# Substitutions in a minibinder against a Rhodococcus blue (type 1) copper domain protein

Target sequence: MTPRGGGPAAFTLTVLLPIVLATTGCTEDPSTLTVHESIADATVQVAGTAYSPASVTIDAGQSVAWHFADRGVGHNVVGLGAASTLLHSPMLGYGDYVQTFDEPGTYLYYCTLHPQMKGAVVVR

Starting binder, 75 residues: MSKSSSKELYDWIDIPEQKKQFEKDIEEMREFFKKLGEELGGDAEVTEEDVKEIRKNFQKYLDYVEKIQEERKKS

The predicted pose of the binder on its target:
Amino acid sequence: MTPRGGGPAAFTLTVLLPIVLATTGCTEDPSTLTVHESIADATVQVAGTAYSPASVTIDAGQSVAWHFADRGVGHNVVGLGAASTLLHSPMLGYGDYVQTFDEPGTYLYYCTLHPQMKGAVVVR
Amino acid sequence: MSKSSSKELYDWIDIPEQKKQFEKDIEEMREFFKKLGEELGGDAEVTEEDVKEIRKNFQKYLDYVEKIQEERKKS
């Protein structure tokens, strides 16, 4: 009879940092990240009187593009509180508004024409 | 001037109805960001100062809409 019940007396807090990757930047599939050739690291669609997705999470130093596709209806991206110093787009019916976020934080925003339109950029 | 190029869309805006809807929109915004803040550890709050600014911008918008509607009626 081999008792197998080894209750793990103490799971090692072995932080399995997958030390992966930091390595050769180009090893995996760098072209996959560039396949879409986006003008930003994340994209938010502005259409149907809404931001989609309503919340996006990025890393500090990354950028977000709002793509305005609700033609004939102007919208903007205006930050709340401290976010207003960074997020203050013009009124747009089409095209893109792109912003880079260098500081971690939560940036709440809305459309001044349509307060029901609201969103957030979470920057880690 | 993007404002000038889209002025005929403003004819469809019902200002009294927009005012009624605005209060609902503010309440929904407060609830949306409150829920978001709870999930993020409290960093997503809509302050009373934020609401004041939103009301101010909304009033500016309504004033502009009314002005455009009057201009289009006269032309």

The site spans strands and loops of the target. From the binder's second helix, Met29, Phe32 and Phe33 cover a patch that includes target Leu108, Tyr110, Lys118 and Gly119, while Phe22 rests on target Pro115. The third helix meets target Leu80, Gly81, Tyr110, Thr112 and Leu113.

All structures and outcomes here come from computation, with nothing measured at the bench. Each mutant is compared with the parent, meaning the best design so far.

## Aspartate 50 to isoleucine

Predicted affinity is much lower. Binder Asp50 lies against target Leu80 and hydrogen bonds to the backbone of target Gly81. Isoleucine preserves the leucine contact, but its hydrocarbon side chain cannot make the bond, which probably accounts for the loss.

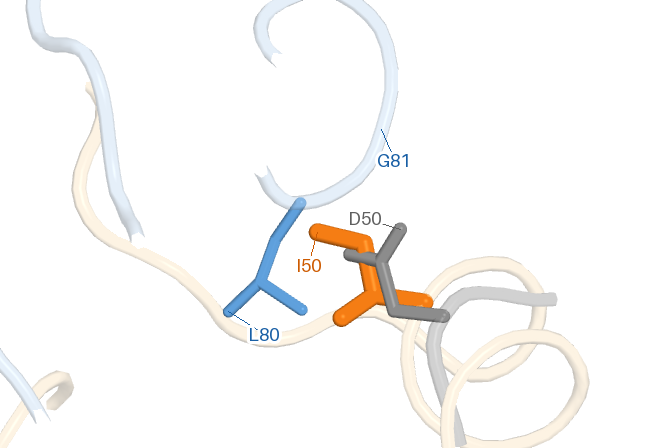
Aspartate 50 to isoleucine, with the old side chain gray, the new one orange, and target Leu80 and Gly81 blue. In every panel, a dashed line is a polar contact in that particular model; the text counts only contacts that most of the models share.

## Phenylalanine 33 to tryptophan

By the model, this mutant is far less likely to bind. Binder Phe33 sits over target Leu108, Lys118 and Gly119, whereas the tryptophan version cannot be placed reliably. The larger ring system may not fit that space.

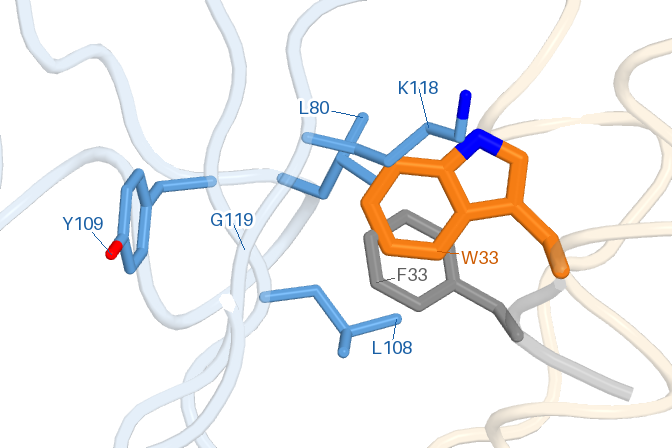
Phenylalanine 33 to tryptophan beside target Leu108, Lys118 and Gly119.

## Phenylalanine 33 to tyrosine

The result is a large predicted loss. Binder Tyr33 keeps the old contacts, reaches target Leu80, and hydrogen bonds to the target backbone at Tyr109 and Gly119. These additions do not explain the drop; perhaps burying a hydroxyl costs more than the bonds return.

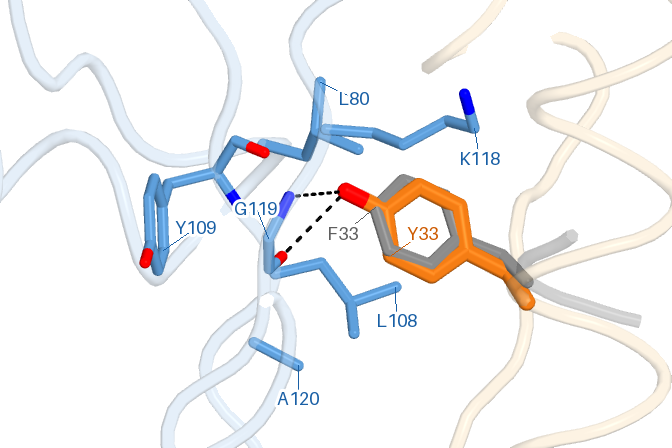
Phenylalanine 33 to tyrosine among target Leu80, Leu108, Tyr109 and Gly119.

## Lysine 7 to glutamate

Predicted affinity hardly moves, and the starting design remains the parent. Neither side chain at this spot in the binder's first helix holds a contact with the target, which may be why reversing the charge matters so little.

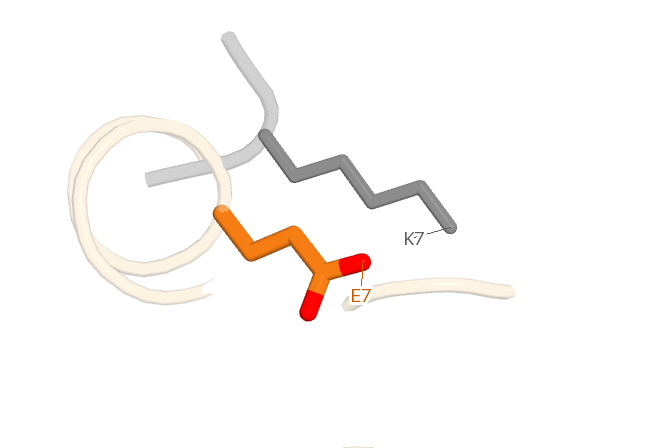
Lysine 7 to glutamate, with no target residue near enough to show.

## Glycine 42 to valine

This mutant is expected to be a stronger binder and becomes the parent. Gly42, in a binder loop, has no lasting contact, while valine grazes target Thr106 and Val122. Binder Asn57 meanwhile loses its packing against target Thr112. The branched side chain may help by covering a little more strand surface or by restricting a flexible loop.

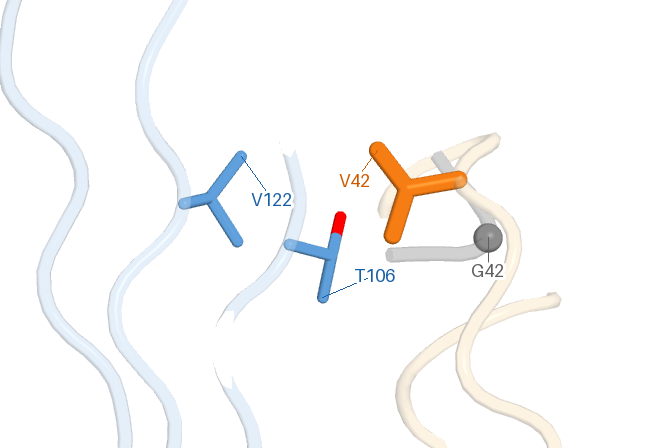
Glycine 42 to valine near target Thr106 and Val122, with the old binder overlaid on the new pose.

## Leucine 40 to threonine

Predicted affinity falls sharply. Leu40, in the binder's second helix, only brushes target Ser55 and Val122, and threonine loses even that. Such light contacts hardly explain so large a drop. Threonine is polar and a poorer helix former, so the binder's own structure may suffer.

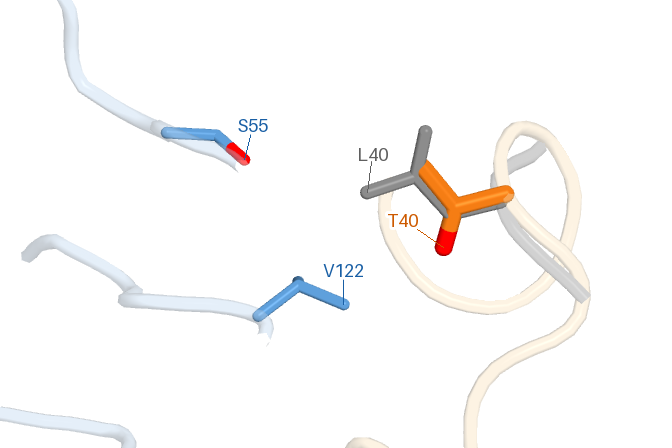
Leucine 40 to threonine next to target Ser55 and Val122.

## Aspartate 25 to threonine, phenylalanine 32 to glutamine, alanine 44 to methionine

Together these give a predicted loss. Binder Thr25 touches target Pro115 as well as Gln116. Binder Gln32 hydrogen bonds to target Lys118 but lacks the ring's contact with target Ala54, and Met44 stays on target Leu108. The binder also shifts, drawing its Met29 off target Tyr110 and Lys118. That displacement may matter, though no single substitution can be blamed.

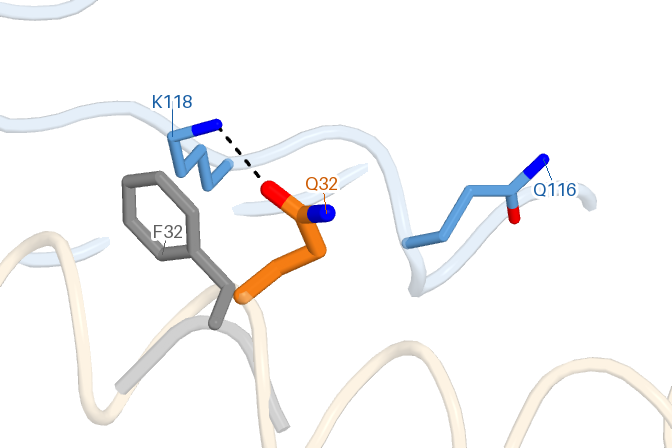
Phenylalanine 32 to glutamine with target Gln116 and Lys118, the old binder superimposed on the new pose.

## Methionine 29 to tryptophan, alanine 44 to tryptophan, isoleucine 54 to methionine

A much weaker binder is expected. In the parent, Met29 meets target Tyr110 and Lys118, Ala44 meets target Leu108, and Ile54 meets target Leu80 and Tyr110. The mutant has no trustworthy bound arrangement. Crowding from two tryptophans is plausible, but the three effects cannot be separated.

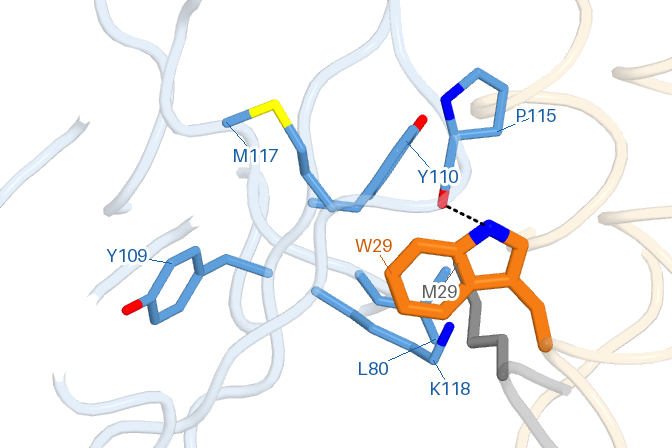
Methionine 29 to tryptophan amid target Tyr110, Pro115 and Lys118.

## Methionine 1 to glutamine

The model finds binding about as likely as before, so the parent stays. The binder's first residue has no stable target partner in either form. Contacts reappear from binder Asn57 and Tyr61 to target Thr112 and Leu113, without evident benefit.

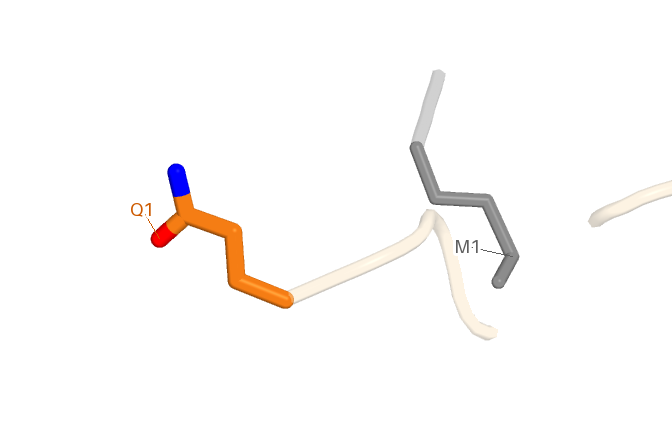
Methionine 1 to glutamine, with the old binder overlaid on the new pose and no target residue in range.

## Methionine 29 to phenylalanine

This substitution brings a large predicted loss. Binder Phe29 retains the contacts with target Tyr110 and Lys118 and adds target Leu80, so the contacts alone offer no explanation. Flexible methionine may follow this surface in a way that a rigid ring cannot.

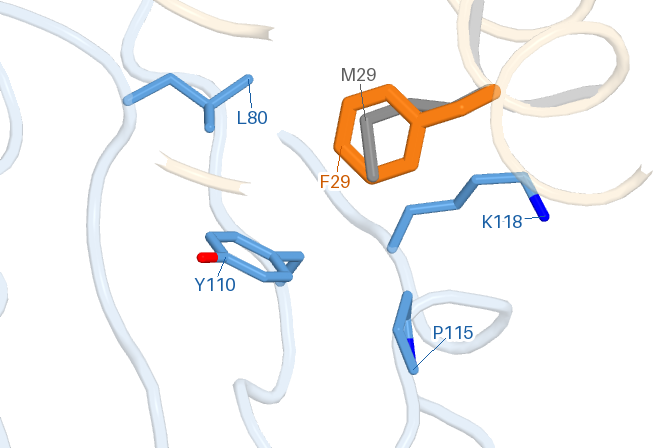
Methionine 29 to phenylalanine beside target Leu80, Tyr110, Pro115 and Lys118.

## Isoleucine 54 to histidine

Binding becomes far less likely, by the model. Ile54, in the binder's third helix, nestles against target Leu80 and Tyr110, and with histidine the docking is uncertain. A polar imidazole is probably a poor match for this hydrophobic patch.

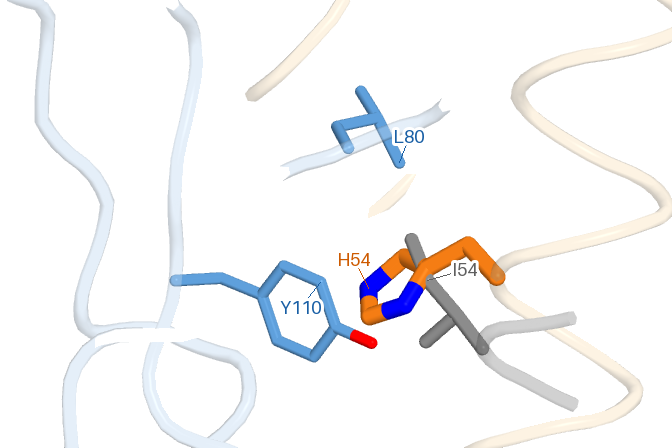
Isoleucine 54 to histidine facing target Leu80 and Tyr110.

## Aspartate 25 to proline, methionine 29 to valine, leucine 40 to alanine

Predicted affinity is far lower for this combination. Binder Pro25 loses target Gln116, Val29 leaves target Tyr110 and only skims target Lys118, and Ala40 makes faint contacts. The binder moves, and its Asp50 no longer bonds to target Gly81. Proline may distort the second helix while the shorter side chains loosen its fit; new contacts from the first helix do not compensate.

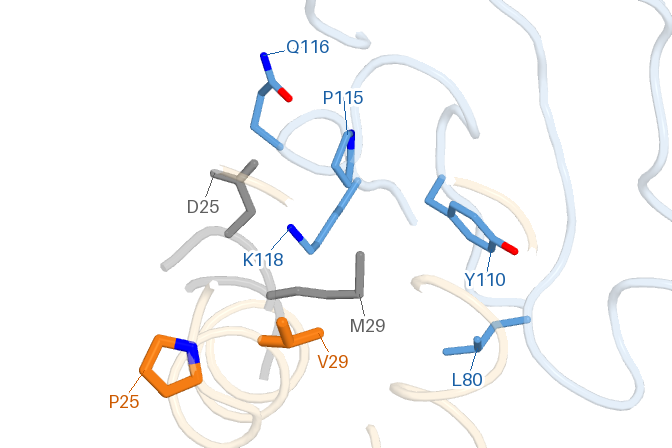
Methionine 29 to valine and aspartate 25 to proline near target Tyr110, Pro115, Gln116 and Lys118.

## Tyrosine 61 to aspartate

The outcome is a predicted gain, and Asp61 joins Val42 in the parent. Binder Tyr61 has no persistent contact in the previous parent, whereas aspartate hydrogen bonds to target Thr112 and lies against target Leu113. A short hydrogen bond acceptor seems to suit this loop.

Binder Leu9 also settles against target Gly74 and Met91, forming a backbone-to-backbone hydrogen bond with the glycine. Some of the benefit may therefore come indirectly, through the first helix.

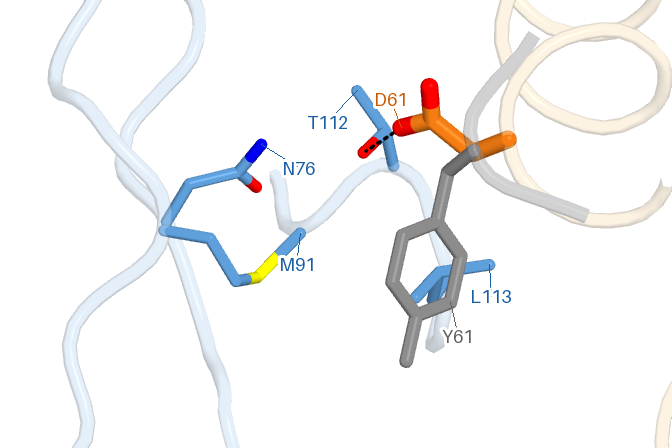
Tyrosine 61 to aspartate with target Asn76, Met91, Thr112 and Leu113, the old binder overlaid on the new pose.

## Valine 42 to glutamate, aspartate 43 to leucine, phenylalanine 58 to tyrosine

This mutant is expected to bind more weakly. Binder Glu42 replaces packing against target Thr106 with a hydrogen bond, and Leu43 loses a glancing contact with that residue. Binder Tyr58 keeps target Leu113 but gives up target Pro115, while binder Leu62 and Val65 come away from that leucine. Poorer hydrophobic cover of this loop is a possible cause.

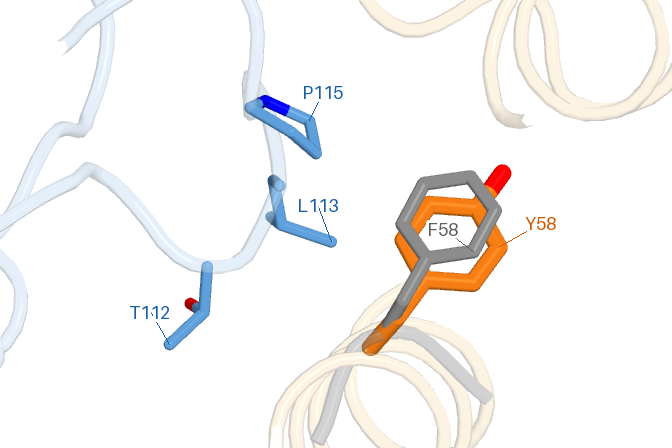
Phenylalanine 58 to tyrosine beside target Thr112, Leu113 and Pro115.

## Isoleucine 13 to serine, phenylalanine 33 to tyrosine, asparagine 57 to aspartate

Predicted affinity goes down. Binder Ser13 lacks isoleucine's contact with target Leu113, and Asp57 lacks asparagine's hydrogen bond to target Tyr110. Binder Tyr33 again bonds to the target backbone but leaves target Lys118. Binder Leu9 loses its hold as neighboring Tyr10 and Trp12 gain contacts. Tyr33 is unfavorable alone in the starting design, but its share here is unknown.

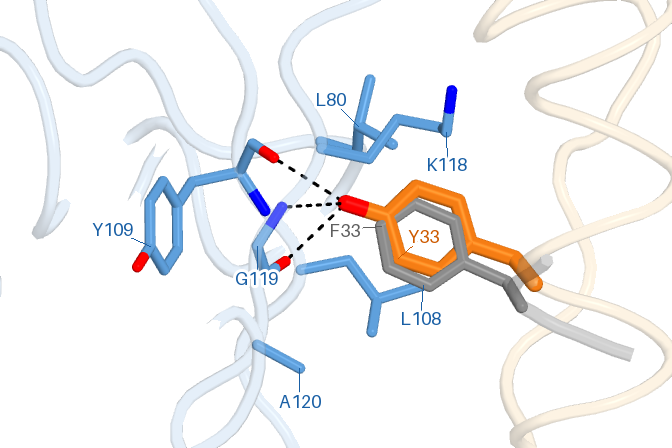
Phenylalanine 33 to tyrosine surrounded by target Leu108, Tyr109, Lys118 and Gly119.

## Aspartate 43 to glutamine

There is essentially no predicted change, and the substitution is not kept. Both side chains in this binder loop only just reach target Thr106, suggesting that the negative charge contributes little.

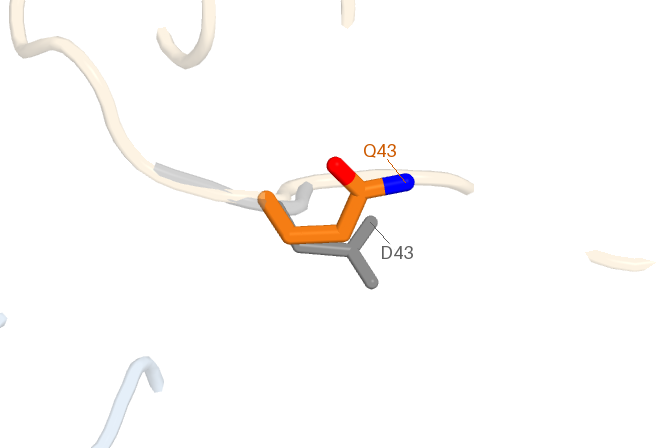
Aspartate 43 to glutamine, shown without any target residue.

## Methionine 1 to glutamine, serine 5 to glutamate, isoleucine 26 to valine

By the model, this mutant is more likely to bind, and all three substitutions pass into the parent. None of these positions steadily touches the target before or after, and binder Phe32 loses target Ala54, so the contacts leave the gain unexplained. Gln1 alone is neutral in an earlier parent, and neither Glu5 nor Val26 is tested separately.

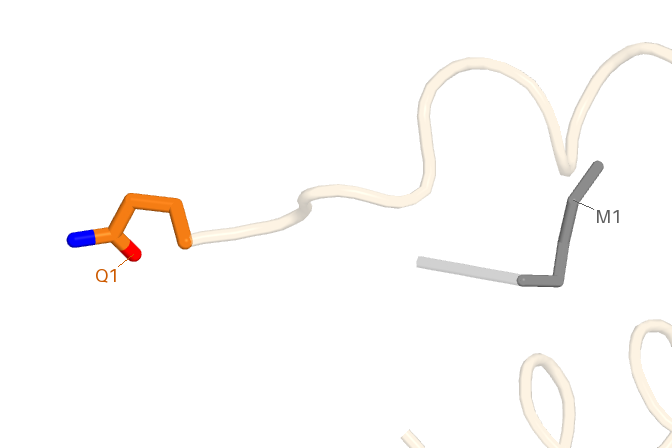
Methionine 1 to glutamine, with the old binder superimposed on the new pose and no target residue nearby.

## Leucine 36 to histidine

The prediction is for a weaker binder. Leu36, in the binder's second helix, rests on target Ser55, which histidine scarcely reaches. Binder Val42 also loses target Thr106. The flat, polar ring may seat this end of the helix and the following loop less well.

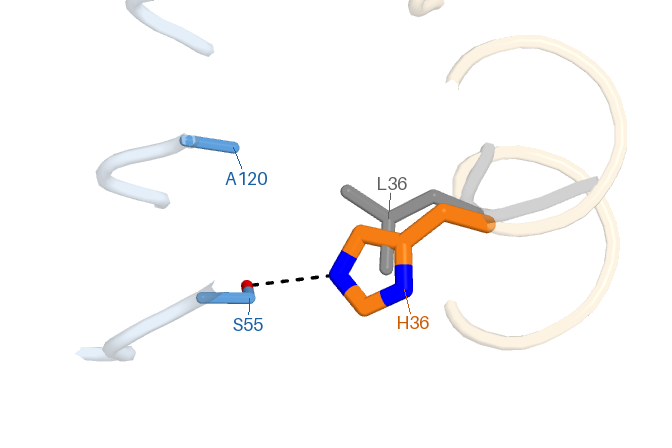
Leucine 36 to histidine near target Ser55 and Ala120, with the old binder overlaid on the new pose.

## Tyrosine 10 to methionine, aspartate 50 to glutamate, isoleucine 54 to phenylalanine

The predicted loss is large. Binder Met10 gives up tyrosine's contacts with target Met91 and Leu113. Binder Glu50 touches target Leu80 and Gly81 without the backbone hydrogen bond, and Phe54 keeps target Tyr110 but trades target Leu80 for Pro115. Bonds from binder Leu9 to target Gly74 and binder Gln18 to target Gln116 also disappear. Any of these changes could contribute.

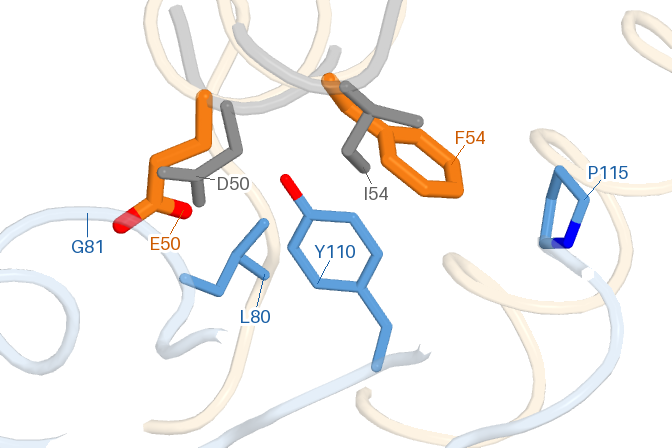
Isoleucine 54 to phenylalanine and aspartate 50 to glutamate with target Leu80, Gly81, Tyr110 and Pro115.

## The resulting design

The best design overall carries methionine 1 to glutamine, serine 5 to glutamate, isoleucine 26 to valine, glycine 42 to valine and tyrosine 61 to aspartate. It is expected to be a much stronger binder than the starting design, and its interface is modelled with confidence.

Final sequence: QSKSESKELYDWIDIPEQKKQFEKDVEEMREFFKKLGEELGVDAEVTEEDVKEIRKNFQKDLDYVEKIQEERKKS

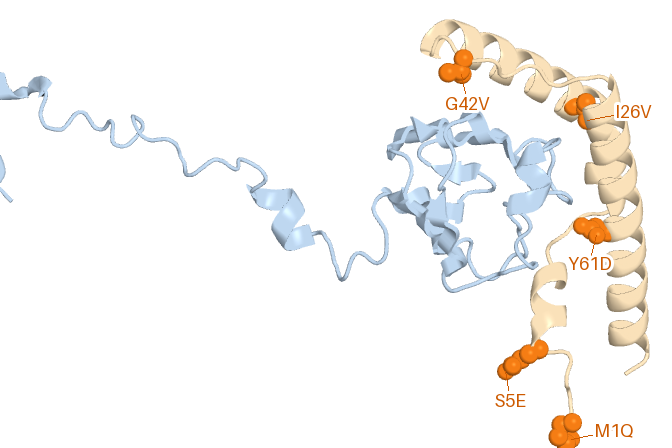
The whole final complex, with the target pale blue, the binder pale orange and the side chains that differ from the start as orange spheres.

## What this target wants from a binder

The predictions favor a closely fitted hydrophobic center, with binder Met29, Phe33 and Ile54 over target Leu80, Leu108, Tyr110, Lys118 and Gly119. That means a flexible chain at 29, a plain phenyl ring at 33 and a branched aliphatic group at 54. Toward the edge, they favor leucines at binder positions 36 and 40, and valine over glycine at 42.

Around that center, the preferred polar residues are short: binder Asp50 bonds to the backbone of target Gly81, Asn57 to target Tyr110, and Asp61 to target Thr112. The best design also surrounds target Leu113 with binder Tyr10, Phe58, Leu62 and Val65, although neither these residues nor Asn57 are tested alone.

The model disfavors aromatic rings at binder position 29, a larger or hydroxylated ring at 33, histidine at 36 or 54, threonine at 40, and losing the hydrogen bond at 50. Positions 1, 7 and 43 tolerate the single substitutions tried. Extra contacts are an unreliable guide here, since both Tyr33 and Phe29 add them while predicted affinity falls steeply.